# Mutating a nanobody against a DUF7683 domain-containing protein

The target, a DUF7683 domain-containing protein from Cyanobacteriota: MITHQPLVQRVIRWYDKYGDDFIGEKVLEDVNLSHLQSLFKVESINPMYDCYLIECTEQKKYLENTFSLEIYTDLYDYFIECDAI

The starting nanobody, numbered sequentially along its chain: DVQLVESGGGLVNPGGSLRLSCAASGRTKRIKVMGWFRQAPGKEREFVVAIDRNGNTLDAVSLEGRFTISRDNAKNTVYLQINSLRPEDTAVYYCASVERFVFDAEEFEEYIDYWGQGTLVTVSS

The two are predicted to dock like this:
């Protein structure tokens, strides 16, 4: 039985830590959802539609290596977000 | 933080129309859906309508299409057009937003992140 799923994309967005300004974003391609669930410690039934703050070295390193990013958590708040397509 | 400020409420005659506005400020890029609720005196707050960044709408079935939402992305503002006003539409109208993807109106109602202070609409007899 095929389960209907909405069409979404995952995006990393970052904001100035000391203000509310949006700084940048990058659409994440070929996302391994089960790995993200493990990395952010969410249940396998949670489709990760919320915003998830990057807080630890493991999260930072995985995302940098997998999506060719440089992440500066001292300067910015980085979130994994989910957008409708 | 996000702040939502409603405006446009007032006194109107039955059968009239009114347009409400809700302006968002702060970290508005994270807002995924904005919408409207209303609360009549002594009643529970109820969902009216919502709209996502792509213009897709979620409507309350019982409102017979009298309520139309639109948005201006450049101004981070949504509008609620209320037509054919009836005395039972008298309520405080609240703007609300969510910072997550929501599949339908039920999820929107469940996951509200921010509320406005409300604007009063009074339909006279």
């Amino acid at each position: 039985m095929i389960t209907h799923q909405p069409l979404v994309q995952r995006v990393i967005r970052w904001y100035d830590k000391y203000g509310d300004d949006f700084i940048g974003e990058k659409v994440l391609e070929d996302v391994n959802l089960s790995h993200l669930q493990s990395l952010f410690k969410v249940e396998s039934i949670n489709p990760m539609y919320d915003c998830y703050l990057i807080e630890c070295t493991e999260q930072k390193k995985y995302l940098e290596n997998t999506f060719s990013l440089e992440i500066y958590t001292d300067l910015y708040d980085y979130f994994i977000e989910c957008d409708a397509i | 933080d996000v702040q939502l400020v409603e405006s446009g409420g007032g006194l109107v005659n039955p059968g009239g129309s009114l347009r409400l506005s809700c302006a968002a400020s702060g970290r508005t890029k994270r807002i995924k859906v904005m919408g409207w609720f209303r609360q009549a005196p002594g009643k529970e707050r109820e969902f009216v309508v919502a709209i996502d960044r792509n213009g897709n709408t979620l409507d309350a079935v019982s409102l017979e299409g009298r309520f139309t939402i639109s948005r201006d992305n450049a101004k981070n503002t949504v509008y609620l057009q209320i037509n054919s006003l009836r005395p039972e539409d008298t309520a405080v109208y609240y703007c609300a937003s969510v910072e997550r993807f929501v599949f339908d109106a039920e999820e929107f109602e469940e996951y509200i992140d921010y509320w406005g202070q409300g604007t009063l609409v009074t339909v006279s007899s």

All structures and binding outcomes here are computed predictions, untested by experiment.

## Design 1

The starting nanobody is the current lead, and we mutate arginine 100 to tyrosine and phenylalanine 101 to valine, both in CDR3. Arg100 rests against the target's Tyr49 and Asp50. Phe101 contacts target Pro6, Val8, Tyr49, Cys82 and Ala84, and forms a backbone hydrogen bond with Tyr49. The predicted effect is a severe impairment of binding. No reliable pose emerges, and either mutation could be responsible.

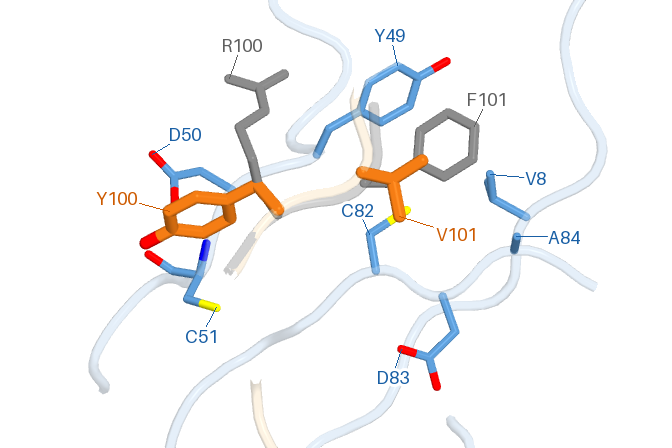
Arginine 100 to tyrosine and phenylalanine 101 to valine, laid onto the earlier pose near target Val8, Tyr49 and Asp50, with old side chains gray, new ones orange and target residues blue. The close-ups each come from a single predicted structure, whose polar contacts are dashed; the text follows the consensus of the predictions, so the two can differ.

## Design 2

We mutate arginine 100 to phenylalanine alone, at the contact with target Tyr49 and Asp50. Predicted binding is far weaker than for the current lead, and the model cannot place the nanobody with confidence. An aromatic ring probably cannot replace a positive charge beside the acidic Asp50.

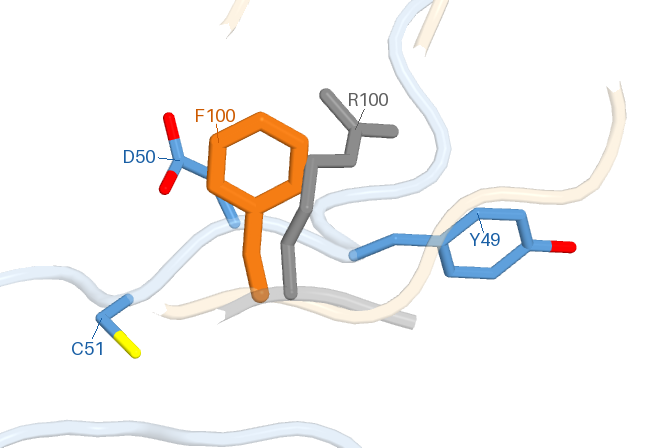
Arginine 100 to phenylalanine, with target Tyr49, Asp50 and Cys51.

## Design 3

This design combines asparagine 54 to arginine, in CDR2, with phenylalanine 101 to tryptophan. Asn54 only grazes target Ala84 and Ile85, while Phe101 lies among Val8, Tyr49 and their neighbors. There is reason to expect much weaker binding. No dependable pose results. Tryptophan may be too bulky here, but Arg54 could also contribute.

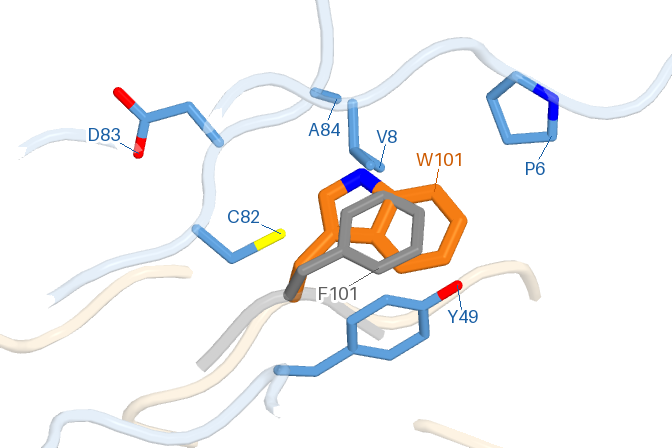
Phenylalanine 101 to tryptophan, among target Pro6, Val8, Tyr49 and Ala84.

## Design 4

We mutate lysine 29 to tyrosine, in CDR1, and asparagine 54 to aspartate. Lys29 lies against target Tyr15 and Phe22, and Asn54 skims Ala84 and Ile85. Our model suggests that the pair hinders recognition. Tyr29 keeps only the Phe22 contact, and Asp54 has no lasting partner. Both mutations make the nanobody more negative, which may suit this acidic target poorly.

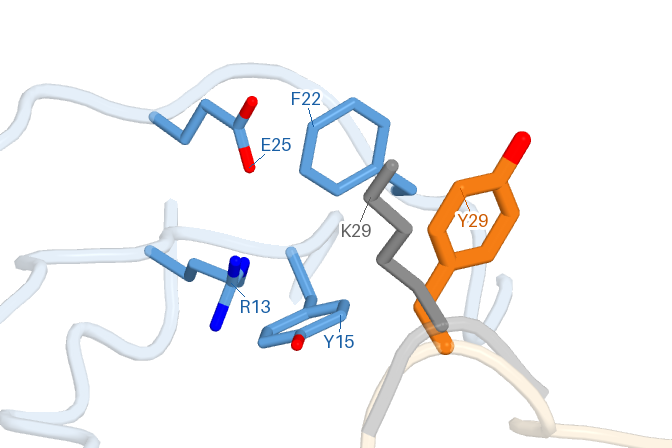
Lysine 29 to tyrosine, near target Tyr15 and Phe22.

## Design 5

In CDR1 we mutate arginine 27 to leucine and arginine 30 to methionine. Arg27 contacts target Tyr15 and forms salt bridges with Asp20 and Asp77, while Arg30 contacts Tyr15, Phe79 and Glu81. With these mutations in the current lead, predicted binding is weakened. Leu27 merely brushes Asp20, Met30 meets Tyr15, Cys51 and Phe79, and the nanobody's Lys29 leaves Phe22. The lost salt bridges are a plausible cause.

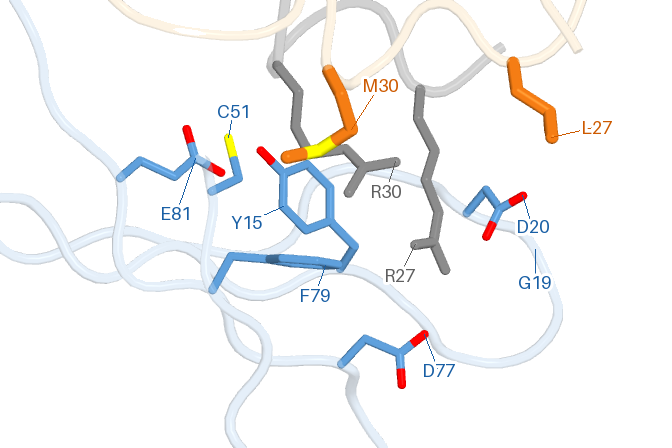
Arginine 27 to leucine and arginine 30 to methionine, with target Tyr15, Asp20, Asp77 and Phe79.

## Design 6

We pair arginine 30 to serine with phenylalanine 101 to arginine. The old side chains touch the target's Tyr15 and Phe79 patch and its Val8 and Tyr49 patch, respectively. The probable result is a major impairment, with no trustworthy pose. A charge at position 101 may be poorly accommodated among largely nonpolar neighbors, although the mutations are not separated.

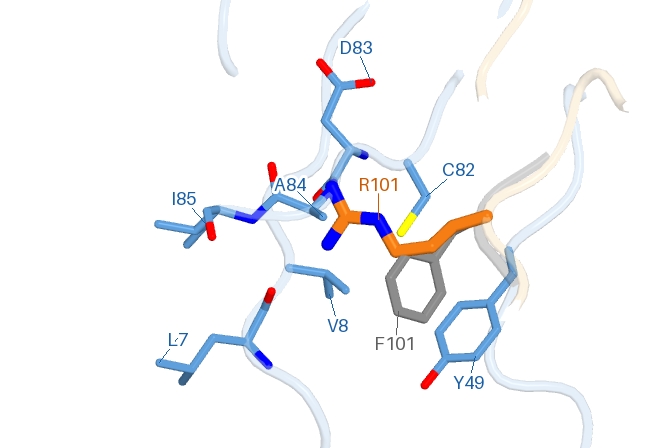
Phenylalanine 101 to arginine, laid onto the earlier pose near target Val8, Tyr49 and Ala84.

## Design 7

We mutate arginine 100 to leucine, again beside target Tyr49 and Asp50. Modelled binding falls far below that of the current lead, and the pose is unresolved. Aliphatic and aromatic replacements now give the same result, suggesting that hydrophobic contact cannot substitute for arginine's charge and reach.

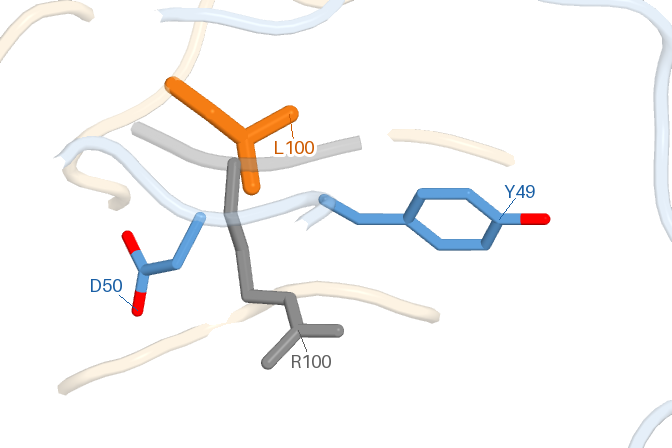
Arginine 100 to leucine, beside target Tyr49 and Asp50.

## Design 8

We mutate arginine 53 to tryptophan, at a CDR2 position with no persistent target contact. We can expect this to make binding weaker. Trp53 settles against target Ala84, but the nanobody's Phe101 loses Cys82. The added contact apparently does not repay that disturbance or the loss of a positive charge.

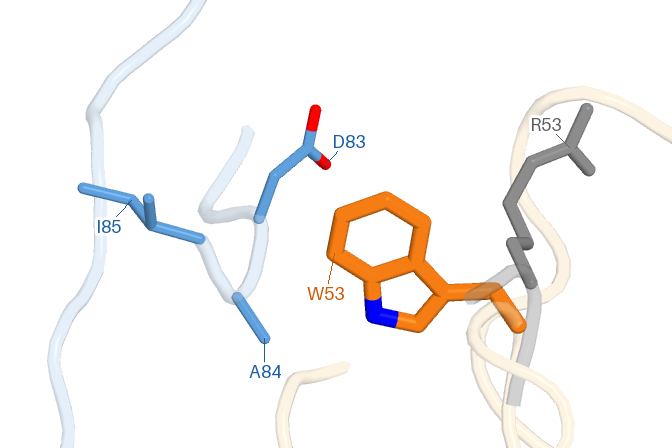
Arginine 53 to tryptophan, near target Asp83, Ala84 and Ile85.

## Design 9

We mutate lysine 32 to arginine and arginine 100 to asparagine. Lys32, in CDR1, forms salt bridges with target Glu81 and Asp83 near the like-charged Arg13, and Arg100 contacts Tyr49 and Asp50. Our model suggests that recognition is greatly hindered, and it finds no convincing pose. Losing Arg100 could be enough, though Arg32 may add to the cost.

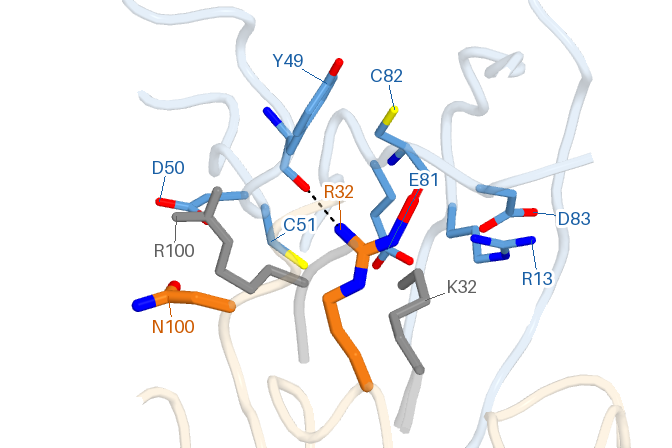
Lysine 32 to arginine and arginine 100 to asparagine, with target Tyr49, Asp50, Glu81 and Asp83.

## Design 10

We mutate asparagine 56 to arginine, at a CDR2 position that makes no stable contact. When this enters the current lead, predicted binding improves, so Arg56 is carried forward. It has no stable partner either, while the nanobody's Phe103 gains target Tyr49 and Phe101 loses Cys82. These contacts do not clearly explain the gain, which may reflect longer-range attraction to an acidic target.

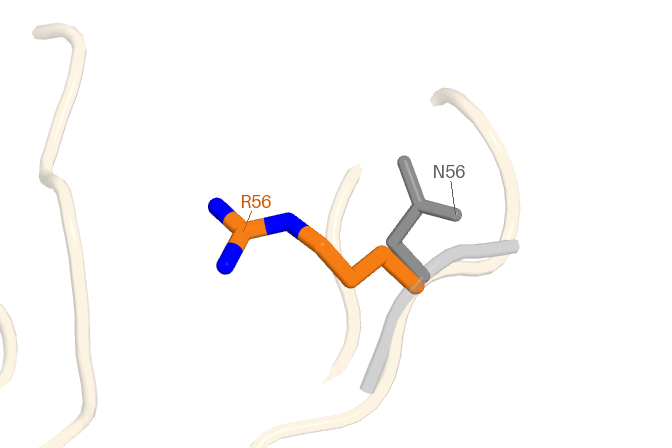
Asparagine 56 to arginine, with no target residue near enough to draw.

## Design 11

We combine glycine 26 to tyrosine with arginine 100 to tryptophan. Gly26, in CDR1, lightly touches target Asp20, and Arg100 sits against Tyr49 and Asp50. A large impairment is predicted, and no credible pose is found. This fits the other replacements of Arg100, so it says little about Tyr26.

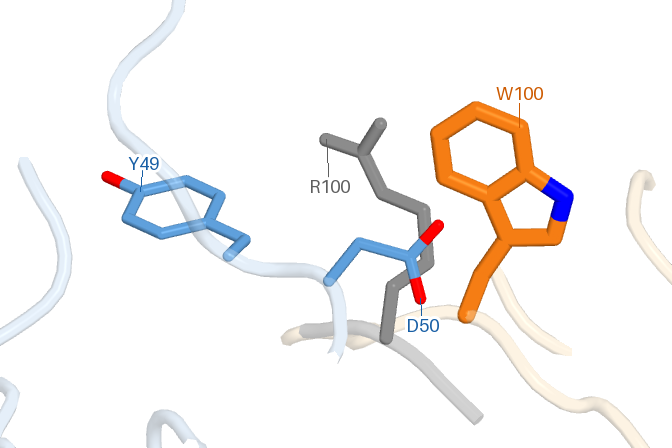
Arginine 100 to tryptophan, beside target Tyr49 and Asp50.

## Design 12

We mutate arginine 30 to serine and arginine 53 to lysine. In the current lead, Arg30 contacts target Tyr15 and Phe79, and Arg53 forms a salt bridge with Asp83 near Arg13. Predicted binding is stronger, and this design becomes the current lead.

Ser30 makes a backbone hydrogen bond to Tyr15, and the nanobody's Phe101 regains Cys82. Lys53 stays near Arg13 but lacks the salt bridge. Smaller side chains may let the loops seat better, but neither mutation can be credited alone.

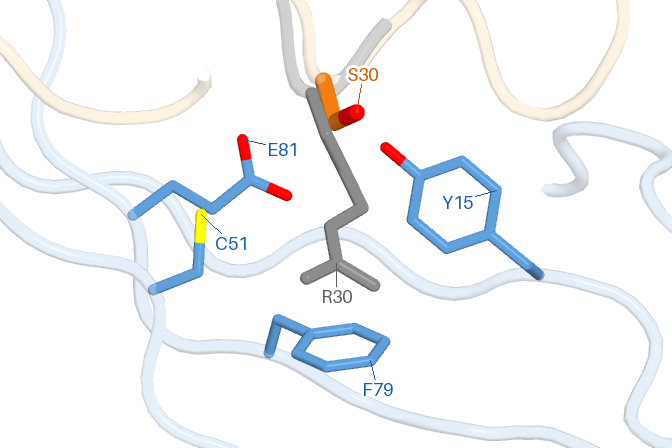
Arginine 30 to serine, with target Tyr15, Phe79 and Glu81.

## Design 13

We mutate phenylalanine 101 to tyrosine, adding a hydroxyl to the ring that contacts target Val8, Tyr49, Cys82 and Ala84. There is reason to expect weaker binding. Tyr101 keeps the backbone bond to Tyr49 but trades Cys82 for Pro6, and the nanobody's Asp1 gains a backbone hydrogen bond to target Asp20. The site seems to prefer a wholly nonpolar ring of phenylalanine's size.

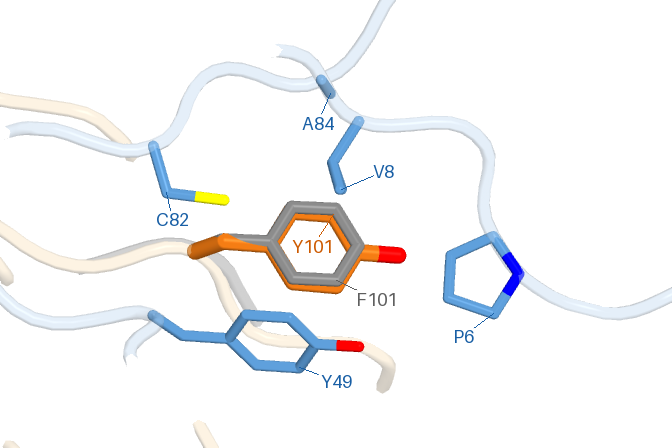
Phenylalanine 101 to tyrosine, among target Pro6, Val8, Tyr49, Cys82 and Ala84.

## Design 14

We mutate serine 30 to arginine, restoring the original residue, and glutamate 99 to glycine, in CDR3. Ser30 has its backbone bond to target Tyr15, and Glu99 grazes Cys51. Our model suggests enhanced recognition, and both mutations join the current lead.

Arg30 now contacts Phe79 and hydrogen-bonds to the backbone of Cys51, while the nanobody's Lys29 bonds to the backbone of target Lys17. Gly99 just brushes Asp50 and Cys51. Removing a negative charge near Asp50 may help, as may the new hydrogen bonds.

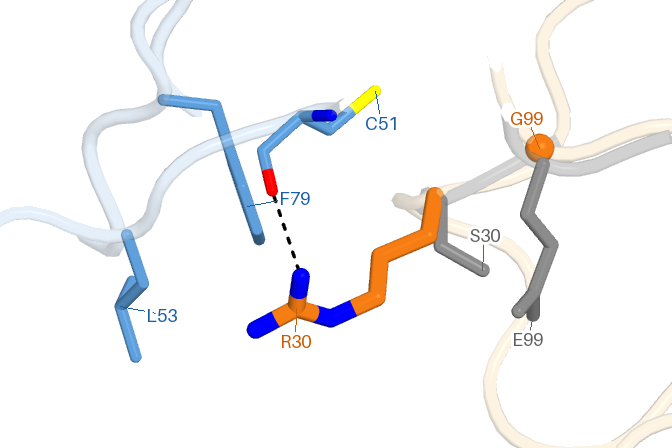
Serine 30 to arginine and glutamate 99 to glycine, with the old binder laid onto the new pose near target Cys51, Leu53 and Phe79.

## Design 15

We mutate arginine 30 to tyrosine and phenylalanine 101 to asparagine. Arg30 holds target Cys51 and Phe79, and Phe101 touches Val8, Tyr49 and Cys82 through Ala84. With both mutations introduced, predicted binding is sharply weakened. Tyr30 keeps only Phe79. Asn101 gains a hydrogen bond to the Ala84 backbone but loses Val8. The new polar contact apparently cannot offset the lost ring and the lost Cys51 bond.

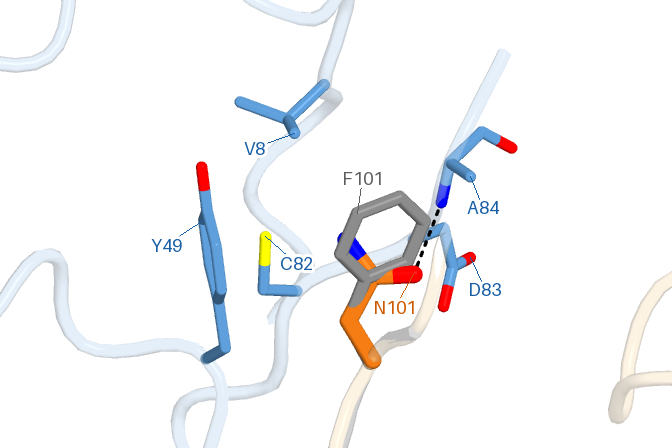
Phenylalanine 101 to asparagine, with target Val8, Tyr49 and Ala84.

## Design 16

We mutate lysine 32 to leucine and phenylalanine 101 to methionine. Lys32 pairs with target Glu81 and Asp83, touches Cys51 and bonds to the Cys82 backbone, while Phe101 spans Val8, Tyr49 and Ala84. The prediction is an impairment. Leu32 retains only Cys51, Met101 loses Val8, and the nanobody's Arg30 loses its bond to Cys51. The missing salt bridges and ring could both matter.

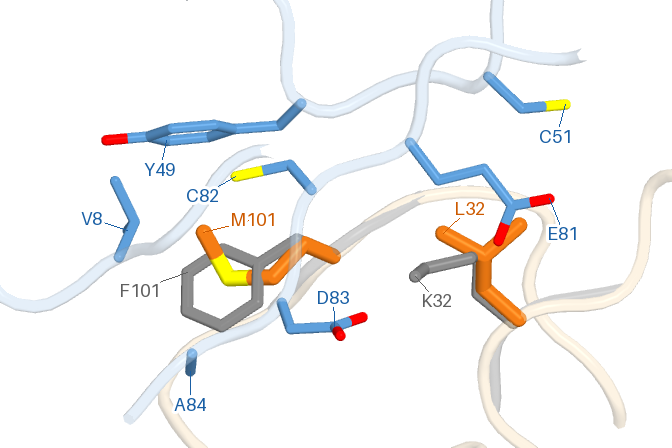
Lysine 32 to leucine and phenylalanine 101 to methionine, with target Val8, Tyr49, Glu81 and Asp83.

## Design 17

In CDR3 we mutate arginine 100 to threonine and phenylalanine 103 to tyrosine. Arg100 contacts target Tyr49 and Asp50, and Phe103 contacts Val8 and Tyr49. Computed binding is far weaker than for the current lead. The nanobody shifts: Thr100 has no lasting contact, Tyr103 moves to Pro6 and Ala84, and Arg30 loses Cys51 and Phe79. This suggests that Arg100 anchors the pose, though Tyr103 may share responsibility.

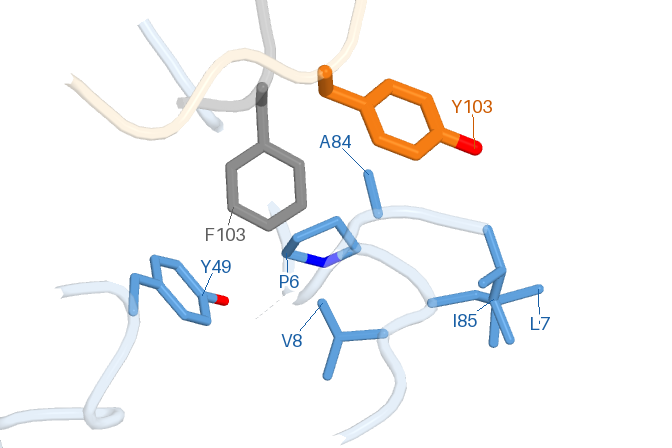
Phenylalanine 103 to tyrosine, with target Pro6, Val8, Tyr49 and Ala84.

## Design 18

We mutate lysine 32 to arginine alone, where the lysine engages target Glu81, Asp83, Cys51 and the Cys82 backbone. Weaker binding is expected. Arg32 keeps Glu81 and Cys51 but loses the Asp83 salt bridge and the Cys82 bond. Since the charge is unchanged, lysine's compact tip may simply fit better.

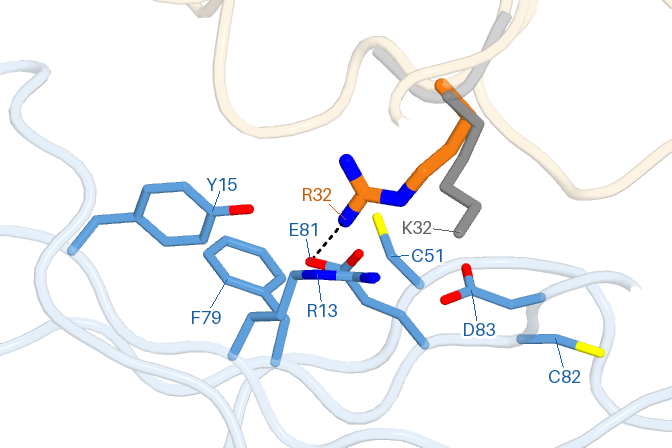
Lysine 32 to arginine, with target Arg13, Glu81, Cys82 and Asp83.

## Design 19

We combine lysine 32 to arginine with glycine 99 to leucine. Lys32 bridges target Glu81 and Asp83, and Gly99 skims Asp50 and Cys51. Our model suggests that recognition is strongly hindered. Both new residues keep the old contacts, so contacts do not explain the result. The drop exceeds that for Arg32 alone, suggesting that Leu99 crowds or constrains the loop.

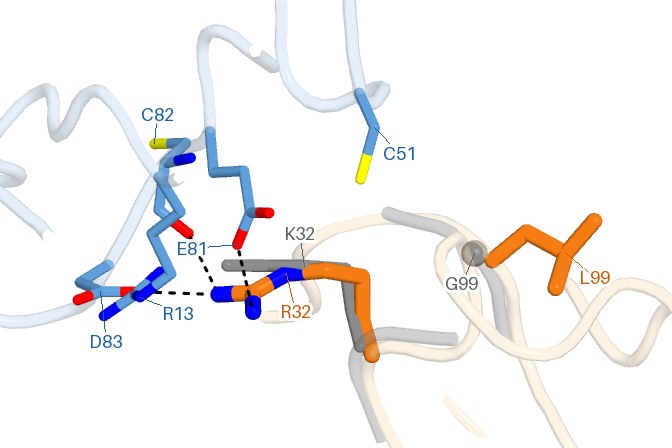
Lysine 32 to arginine and glycine 99 to leucine, with target Cys51, Glu81 and Asp83.

## The best design and what the target wants

Design 14 is the best overall, with a confidently modelled interface and far stronger predicted binding than the start. Its net mutations are arginine 53 to lysine, asparagine 56 to arginine and glutamate 99 to glycine.

Its sequence: DVQLVESGGGLVNPGGSLRLSCAASGRTKRIKVMGWFRQAPGKEREFVVAIDKNGRTLDAVSLEGRFTISRDNAKNTVYLQINSLRPEDTAVYYCASVGRFVFDAEEFEEYIDYWGQGTLVTVSS

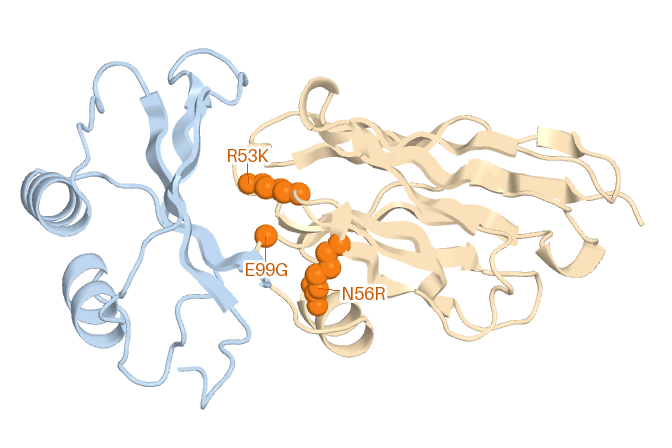
The final complex, with the target pale blue, the binder pale orange and side chains that differ from the start as orange spheres.

The predictions favor two anchors in CDR3: Arg100 against target Tyr49 and Asp50, and Phe101 among Val8, Tyr49 and Cys82 through Ala84. The nanobody's Phe103 extends this nonpolar contact, and a small, uncharged residue appears to suit position 99.

In CDR1, they favor Lys32 for target Glu81 and Asp83. In the final model, the nanobody's Lys29 pairs with target Asp77 and bonds to the backbone of Asp16, Lys17 and Gly19. Arg30 meets target Cys51 and Phe79, although serine also appears there in an improved design. In CDR2, Lys53 reaches target Tyr15 and Glu81, Asn54 hydrogen-bonds to Arg13 and Asp83, and Arg56 rests on Ala84.

The predictions argue against replacing Arg100 or Phe101, enlarging Lys32, placing bulky hydrophobic residues at positions 53 or 99, or stripping positive charge from the loops facing this acidic surface.